# Substitutions in a minibinder against a DUF3794 domain-containing protein

The target is a DUF3794 domain-containing protein: MGKIQRDLIEYNGINDCPIKNTANFNQINIEERFCIPNQKPDMEQITRVWVKGKVVDYEIVKTPIGTSLEGQTVTGYKILVCGDINYKVEYVALEATQSVHTAHTTIPFCAYAVLPENTNPNARINSTILIEDVLSEQVDKRCIYNNITMMLLVDIC

The starting minibinder: HDEFRRRYLELLEDLKQQNERQADRFRREYEAENGELTEREEQKFQGLRQRLQEQVDRLRERVERGQ

Modelled complex:
């Protein structure tokens, strides 16, 4: 995890390490409009962003995946994951003092990843959220368009 | 190794299409709430589309370098 400077914003939490080669993964993209709380002053310029994703809970589910050439249902496994993205923004206020303020929010998400057909449904699962990229775009004095791309990585123990 | 890269590149193509739809949706919702866009606002939304395309390009380059 490192700092990335882009478009005059310092992004914190974007993965800068090589992605582990794994068969069990998915990519998740979250779009979110975040408006700062009413008691906070208007924004002139976003300066820093922090993003961290975490898994809150998961469930392995058995699902039909097709029909064999002989007409029988073929089943597979998926992992259903629910988690949270913690988002924090730092900005310079649109006021004479140009004071620095922060605001934060938690963005819930759910996602799926396909698991092998031979998955042991009682296996221990380690799931990880890696933030691949973040775009925070100020669209007016109070609101930000966020686009967050992340990977769900699933290790079956 | 090659299977991971192949699947990841397929996901990036989906991401590209999703980003285009999301940017269009966000622009339409903003217009519905705030009325016709000023020229400055139009430039902001065009910049947003460009930066979302750059996101996809960065991720593609990263996986093609093996990172």
């Amino acid at each position: 995890m490192g700092k990335i400077q882009r478009d005059l914003i310092e992004y914190n939490g974007i993965n800068d390490c090589p992605i582990k080669n794994t068969a069990n993964f998915n990519q998740i993209n979250i779009e979110e409009r975040f408006c700062i709380p009413n008691q906070k002053p208007d924004m002139e310029q976003i300066t820093r962003v922090w993003v961290k994703g975490k898994v809150v809970d998961y469930e392995i589910v058995k699902t039909p995946i097709g029909t064999s050439l002989e007409g029988q249902t073929v089943t597979g496994y998926k992992i259903l994951v629910c988690g949270d993205i913690n988002y924090k923004v730092e900005y310079v206020a649109l006021e004479a003092t140009q004071s620095v303020h922060t605001a934060h929010t938690t963005i819930p998400f759910c996602a799926y990843a396909v698991l092998p057909e031979n998955t042991n449904p009682n296996a221990r699962i380690n799931s990880t959220i890696l933030i691949e990229d973040v775009l925070s775009e100020q669209v007016d004095k109070r609101c930000i368009y966020n686009n967050i791309t992340m990977m769900l990585l699933v290790d079956i123990c | 190794h090659d299977e991971f890269r192949r699947r990841y590149l397929e996901l990036l193509e989906d991401l590209k299409q999703q980003n285009e739809r999301q940017a269009d949706r966000f622009r339409r919702e903003y217009e519905a709430e705030n009325g016709e866009l000023t020229e400055r606002e139009e430039q902001k939304f065009q910049g947003l589309r460009q930066r979302l395309q750059e996101q996809v390009d960065r991720l593609r380059e990263r996986v093609e370098r093996g990172q």

All structures and outcomes here are computed predictions, and none has been tested by experiment.

## Helix contacts with the target's strands

The first round makes L15Q in the binder's first helix, where the leucine rests against target N29. Carrying L15Q, the binder is predicted to be greatly impaired in binding relative to the starting design, which remains the incumbent. The glutamine still meets target N29 and adds a hydrogen bond to T149, but that bond probably does not repay the cost of taking a polar group out of water.

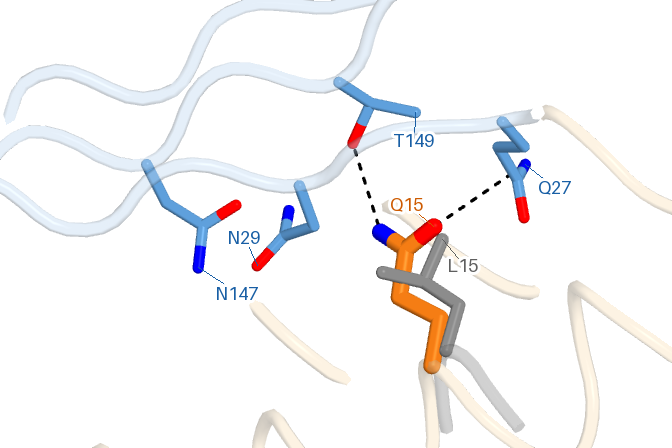
L15Q, with the old side chain in gray, the new one in orange, and target Q27, N29, N147 and T149 in blue. Only one of the repeated predictions is pictured each time, with dashes for its possible hydrogen bonds; the discussion ignores those that don't recur across predictions.

Y8F removes the hydroxyl from a tyrosine that hydrogen-bonds to target E132 and lies against E132 and M151. The modelled binder ends up binding far worse. It has no reliable placement on the target, but since only the hydroxyl differs, the bond to target E132 is likely important.

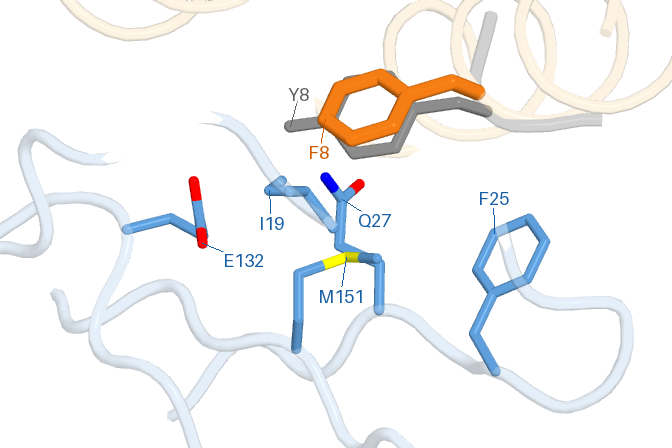
Y8F beside target F25, Q27, E132 and M151.

On the second helix, R51Y replaces an arginine that covers target L135 and forms a salt bridge with E137. The substitution is thought to leave the binder much less able to bind. Its docking is too uncertain to give contacts, though a neutral ring could not keep the salt bridge.

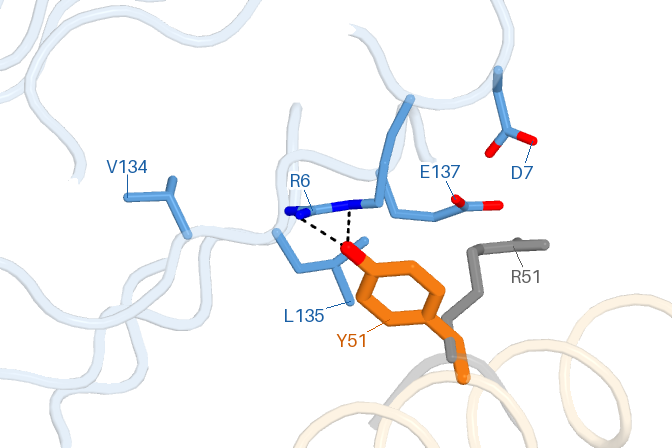
R51Y with target D7, L135 and E137.

L12R alters a first-helix leucine that only grazes target Q27. Given L12R, the variant is expected to fall far short of the incumbent in binding. No dependable pose emerges, and so slight an original contact does not explain the loss. There may be no room here for a long, charged side chain.

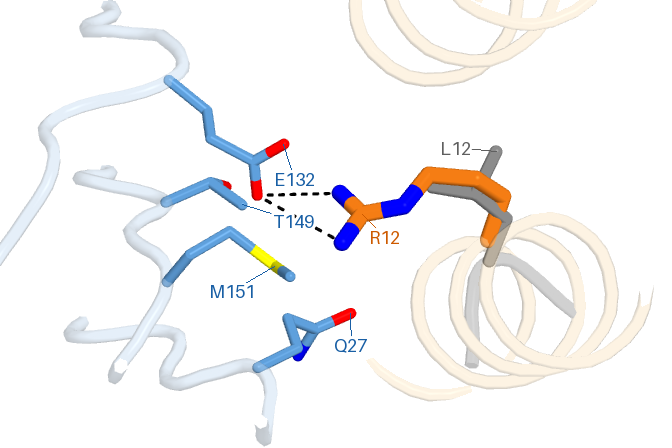
L12R near target Q27, E132, T149 and M151.

K44H changes a second-helix lysine that brushes target E137, Q138 and V139. Following K44H, the binder is predicted to bind more weakly. The histidine sits against target E137 and hydrogen-bonds to it, but it is mostly neutral, and losing a positive charge beside that acid may outweigh the closer contact.

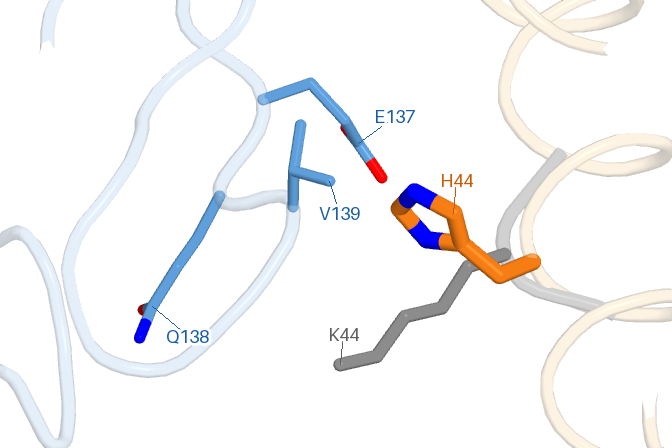
K44H alongside target E137, Q138 and V139.

## The face of the first helix

F4Y adds a hydroxyl to the ring that lies on target F25 and M151. Carrying it, the binder is strongly impaired in computed binding against the incumbent. The tyrosine keeps both partners and reaches target T22, while binder Y8 gains a hydrogen bond to target Q27. These contacts do not account for the loss, although a hydroxyl may be poorly tolerated at this nonpolar patch.

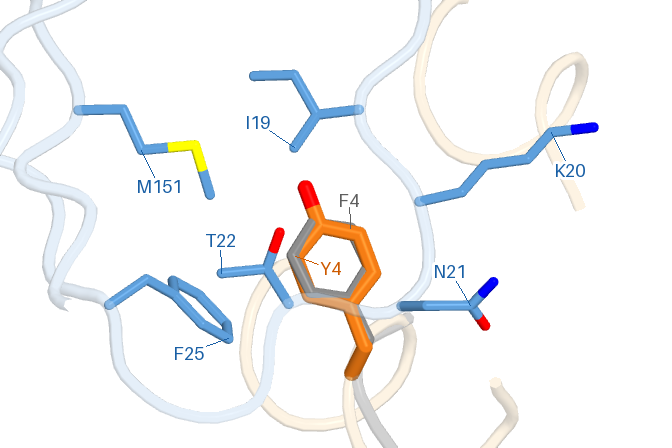
F4Y among target I19, T22, F25 and M151.

F4N exchanges the same ring, on target F25 and M151, for a small amide. With F4N, the binder ends up binding far worse in the prediction and cannot be docked with any certainty. Taken with F4Y, this suggests that the site needs a side chain both large and nonpolar.

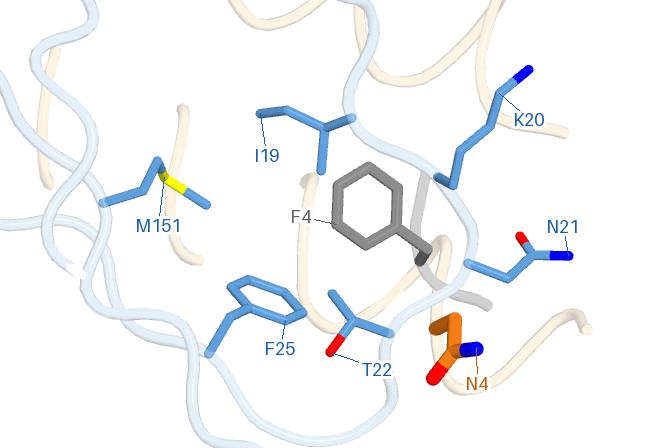
F4N with target I19, T22, F25 and M151.

N19P replaces a mid-helix asparagine that hydrogen-bonds to target N147. The substitution is predicted to leave the binder less able to bind. Proline makes no lasting target contact, and binder Q55 loses its hydrogen bond to target D133 while gaining one to the backbone of target N147. Both the missing asparagine bond and proline's tendency to distort a helix could contribute.

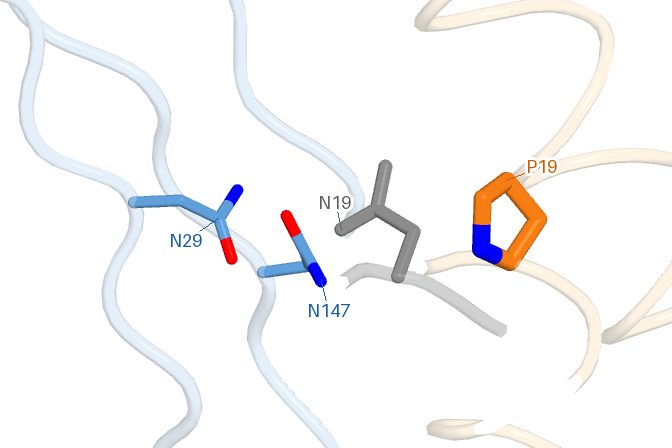
N19P opposite target N29 and N147.

## The face of the second helix

R51E reverses the charge of the arginine that lies on target L135 and pairs with E137. The variant is expected to fall far below the incumbent, still the starting design, in binding. No trustworthy pose is found. Repulsion from target E137, and perhaps nearby D7, is the likely cause, and together with R51Y it points to a need for positive charge.

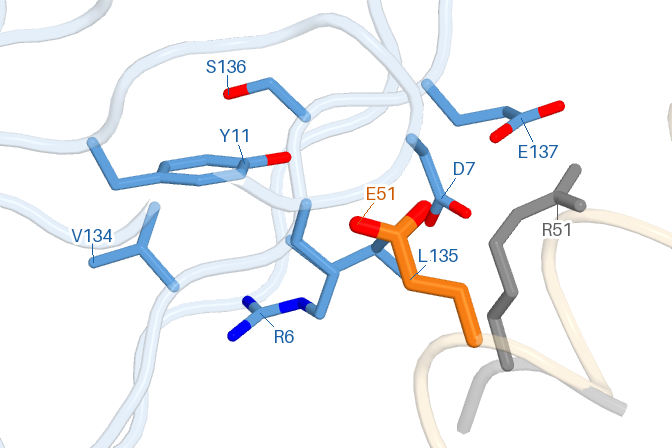
R51E overlaid on the earlier design's pose, with target R6, D7, L135 and E137.

L59Y enlarges a leucine that leans on target E132. Following L59Y, the modelled binder binds much more weakly. Its position on the target is unresolved, so I can only suggest that the ring crowds the space around target E132, which binder Y8 also uses.

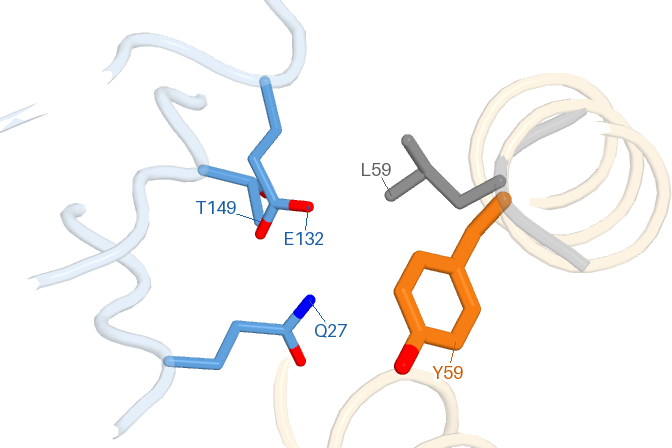
L59Y overlaid on the earlier design's pose, with target Q27, E132 and T149.

Q55H replaces a glutamine that touches target D133 and hydrogen-bonds to D133 and T149. Carrying Q55H, the binder is impaired in predicted binding. Histidine keeps those bonds and adds contact with target V134. Among the shifts elsewhere, binder Q18 stops packing against target N29, and binder R62 trades a backbone bond at target C17 for one at E132. The contacts give no clear explanation, though a rigid ring may fit less well than a flexible chain.

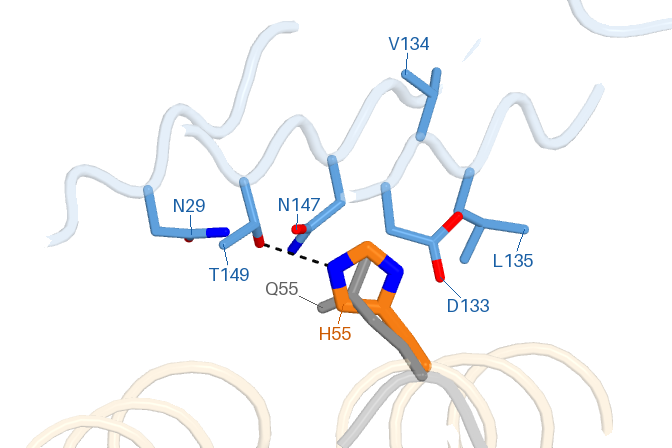
Q55H beside target D133, V134, N147 and T149.

R51K puts lysine in place of the arginine on target L135 and E137. With R51K, the binder ends up binding better in the prediction, and this variant becomes the incumbent. The lysine retains target L135 and forms salt bridges with both D7 and E137, while binder Y8 picks up a hydrogen bond to target Q27. Unlike tyrosine or glutamate, lysine preserves the positive charge, and its compact tip apparently sits well between the acids.

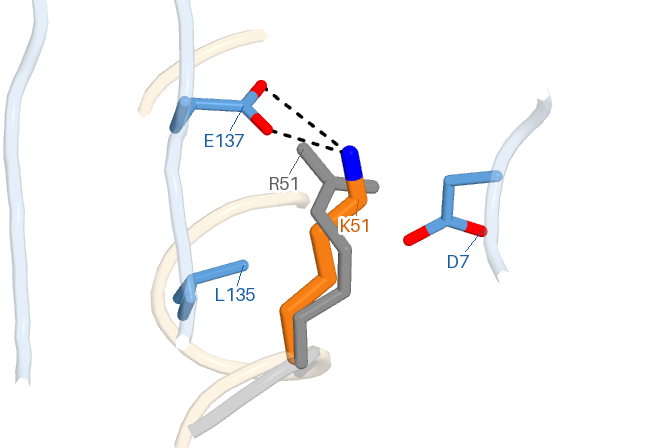
R51K with target D7, L135 and E137.

## Around target N29, Y145 and N147

On the R51K background, L15D puts an acid in place of the leucine against target N29. The substitution is thought to leave the binder less able to bind, and it is not kept. Aspartate still touches target N29 but gains no polar partner. As with glutamine, the likely problem is a polar group where a nonpolar one fits more cheaply.

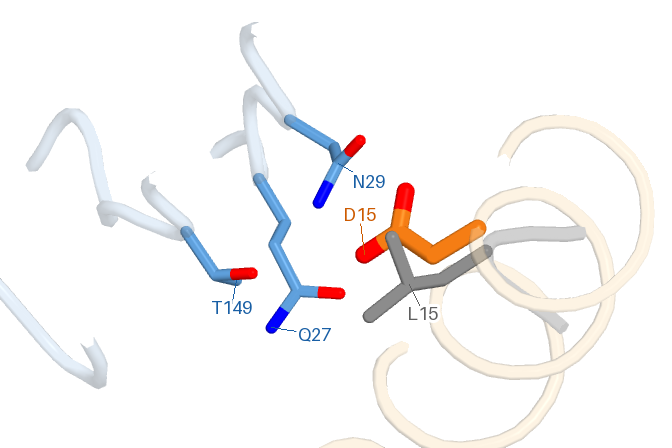
L15D near target Q27, N29 and T149.

L48I moves the branch point of a side chain lying against target E137 and Y145. Given L48I, the variant is expected to surpass the incumbent in binding, so it is carried forward with R51K. Isoleucine has the same partners, and binder K44 now settles against target E137. A subtly better fit is plausible, though the contacts change too little to be sure.

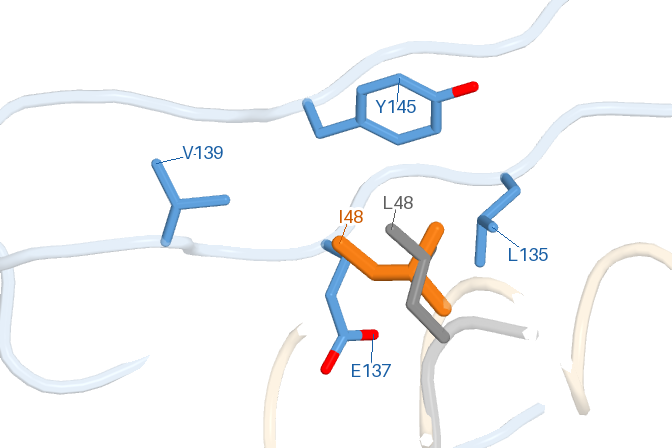
L48I among target L135, E137, V139 and Y145.

Q55R replaces the glutamine that, in the incumbent, contacts target D133 and hydrogen-bonds to T149. Following Q55R, the binder is predicted to bind more strongly, and the substitution joins R51K and L48I. The arginine forms a salt bridge with target D133 and hydrogen-bonds to N29, T149 and both the side chain and backbone of N147. Binder Q22 gains bonds to target N29 and N147, while binder N19 releases target N147 and binder L59 leaves target E132. Reach and charge probably let arginine tie these strands together as neither glutamine nor histidine can.

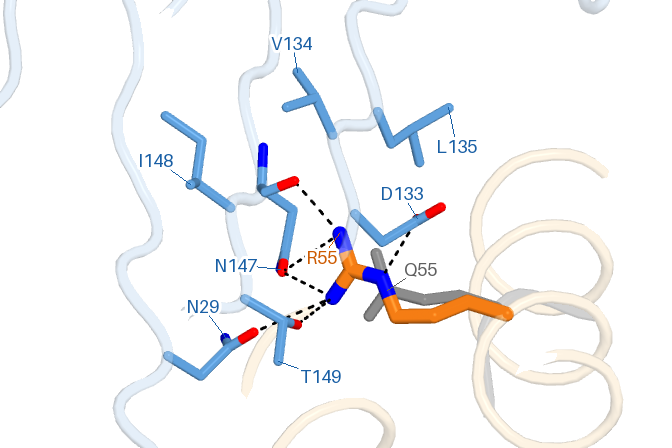
Q55R with target N29, D133, N147 and T149.

F26L shrinks a first-helix side chain that contacts target R33, V139 and Y145. Carrying F26L, the binder is about unchanged in predicted binding, and the incumbent stays. Leucine keeps only target Y145, and the salt bridge from binder E33 to target R33 is among the other contacts lost. Those interactions seem to contribute little.

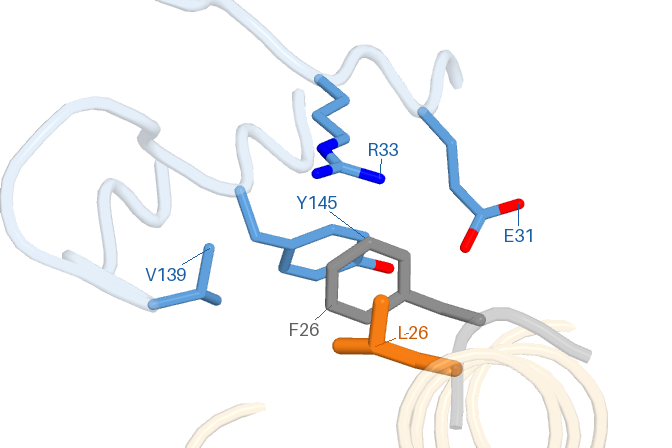
F26L beside target E31, R33, V139 and Y145.

## The whole interface

The best design carries L48I/R51K/Q55R and is predicted to bind far better than the start: HDEFRRRYLELLEDLKQQNERQADRFRREYEAENGELTEREEQKFQGIRQKLQERVDRLRERVERGQ

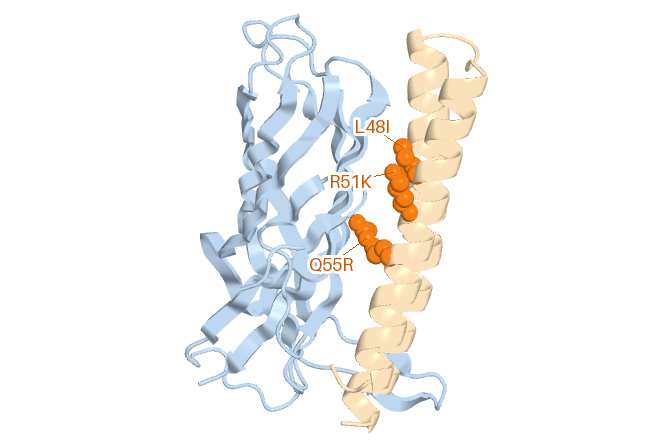
The final complex, with the target in pale blue, the binder in pale orange, and the side chains changed by L48I/R51K/Q55R as orange spheres.

The predictions favor two helices laid on the target's strands, with the second presenting positive charges to the target's acids. They prefer lysine at binder position 51, between target D7 and E137, and arginine at binder 55, reaching target D133, N29, N147 and T149. Near target E137, binder position 44 does better with lysine than histidine, and 48 with isoleucine than leucine.

On the binder's first helix, they favor phenylalanine at 4 for target F25 and M151, tyrosine at 8 for target E132, and leucine at 15 against target N29. Binder position 26 accepts either phenylalanine or leucine.

The binder changes they disfavor are added polarity at 4 or 15, loss of the hydroxyl at 8, arginine at 12, proline at 19, loss of positive charge at 51, histidine at 55 and tyrosine at 59. An extra hydrogen bond is a poor guide on its own, since several variants gain one and are still predicted to bind worse.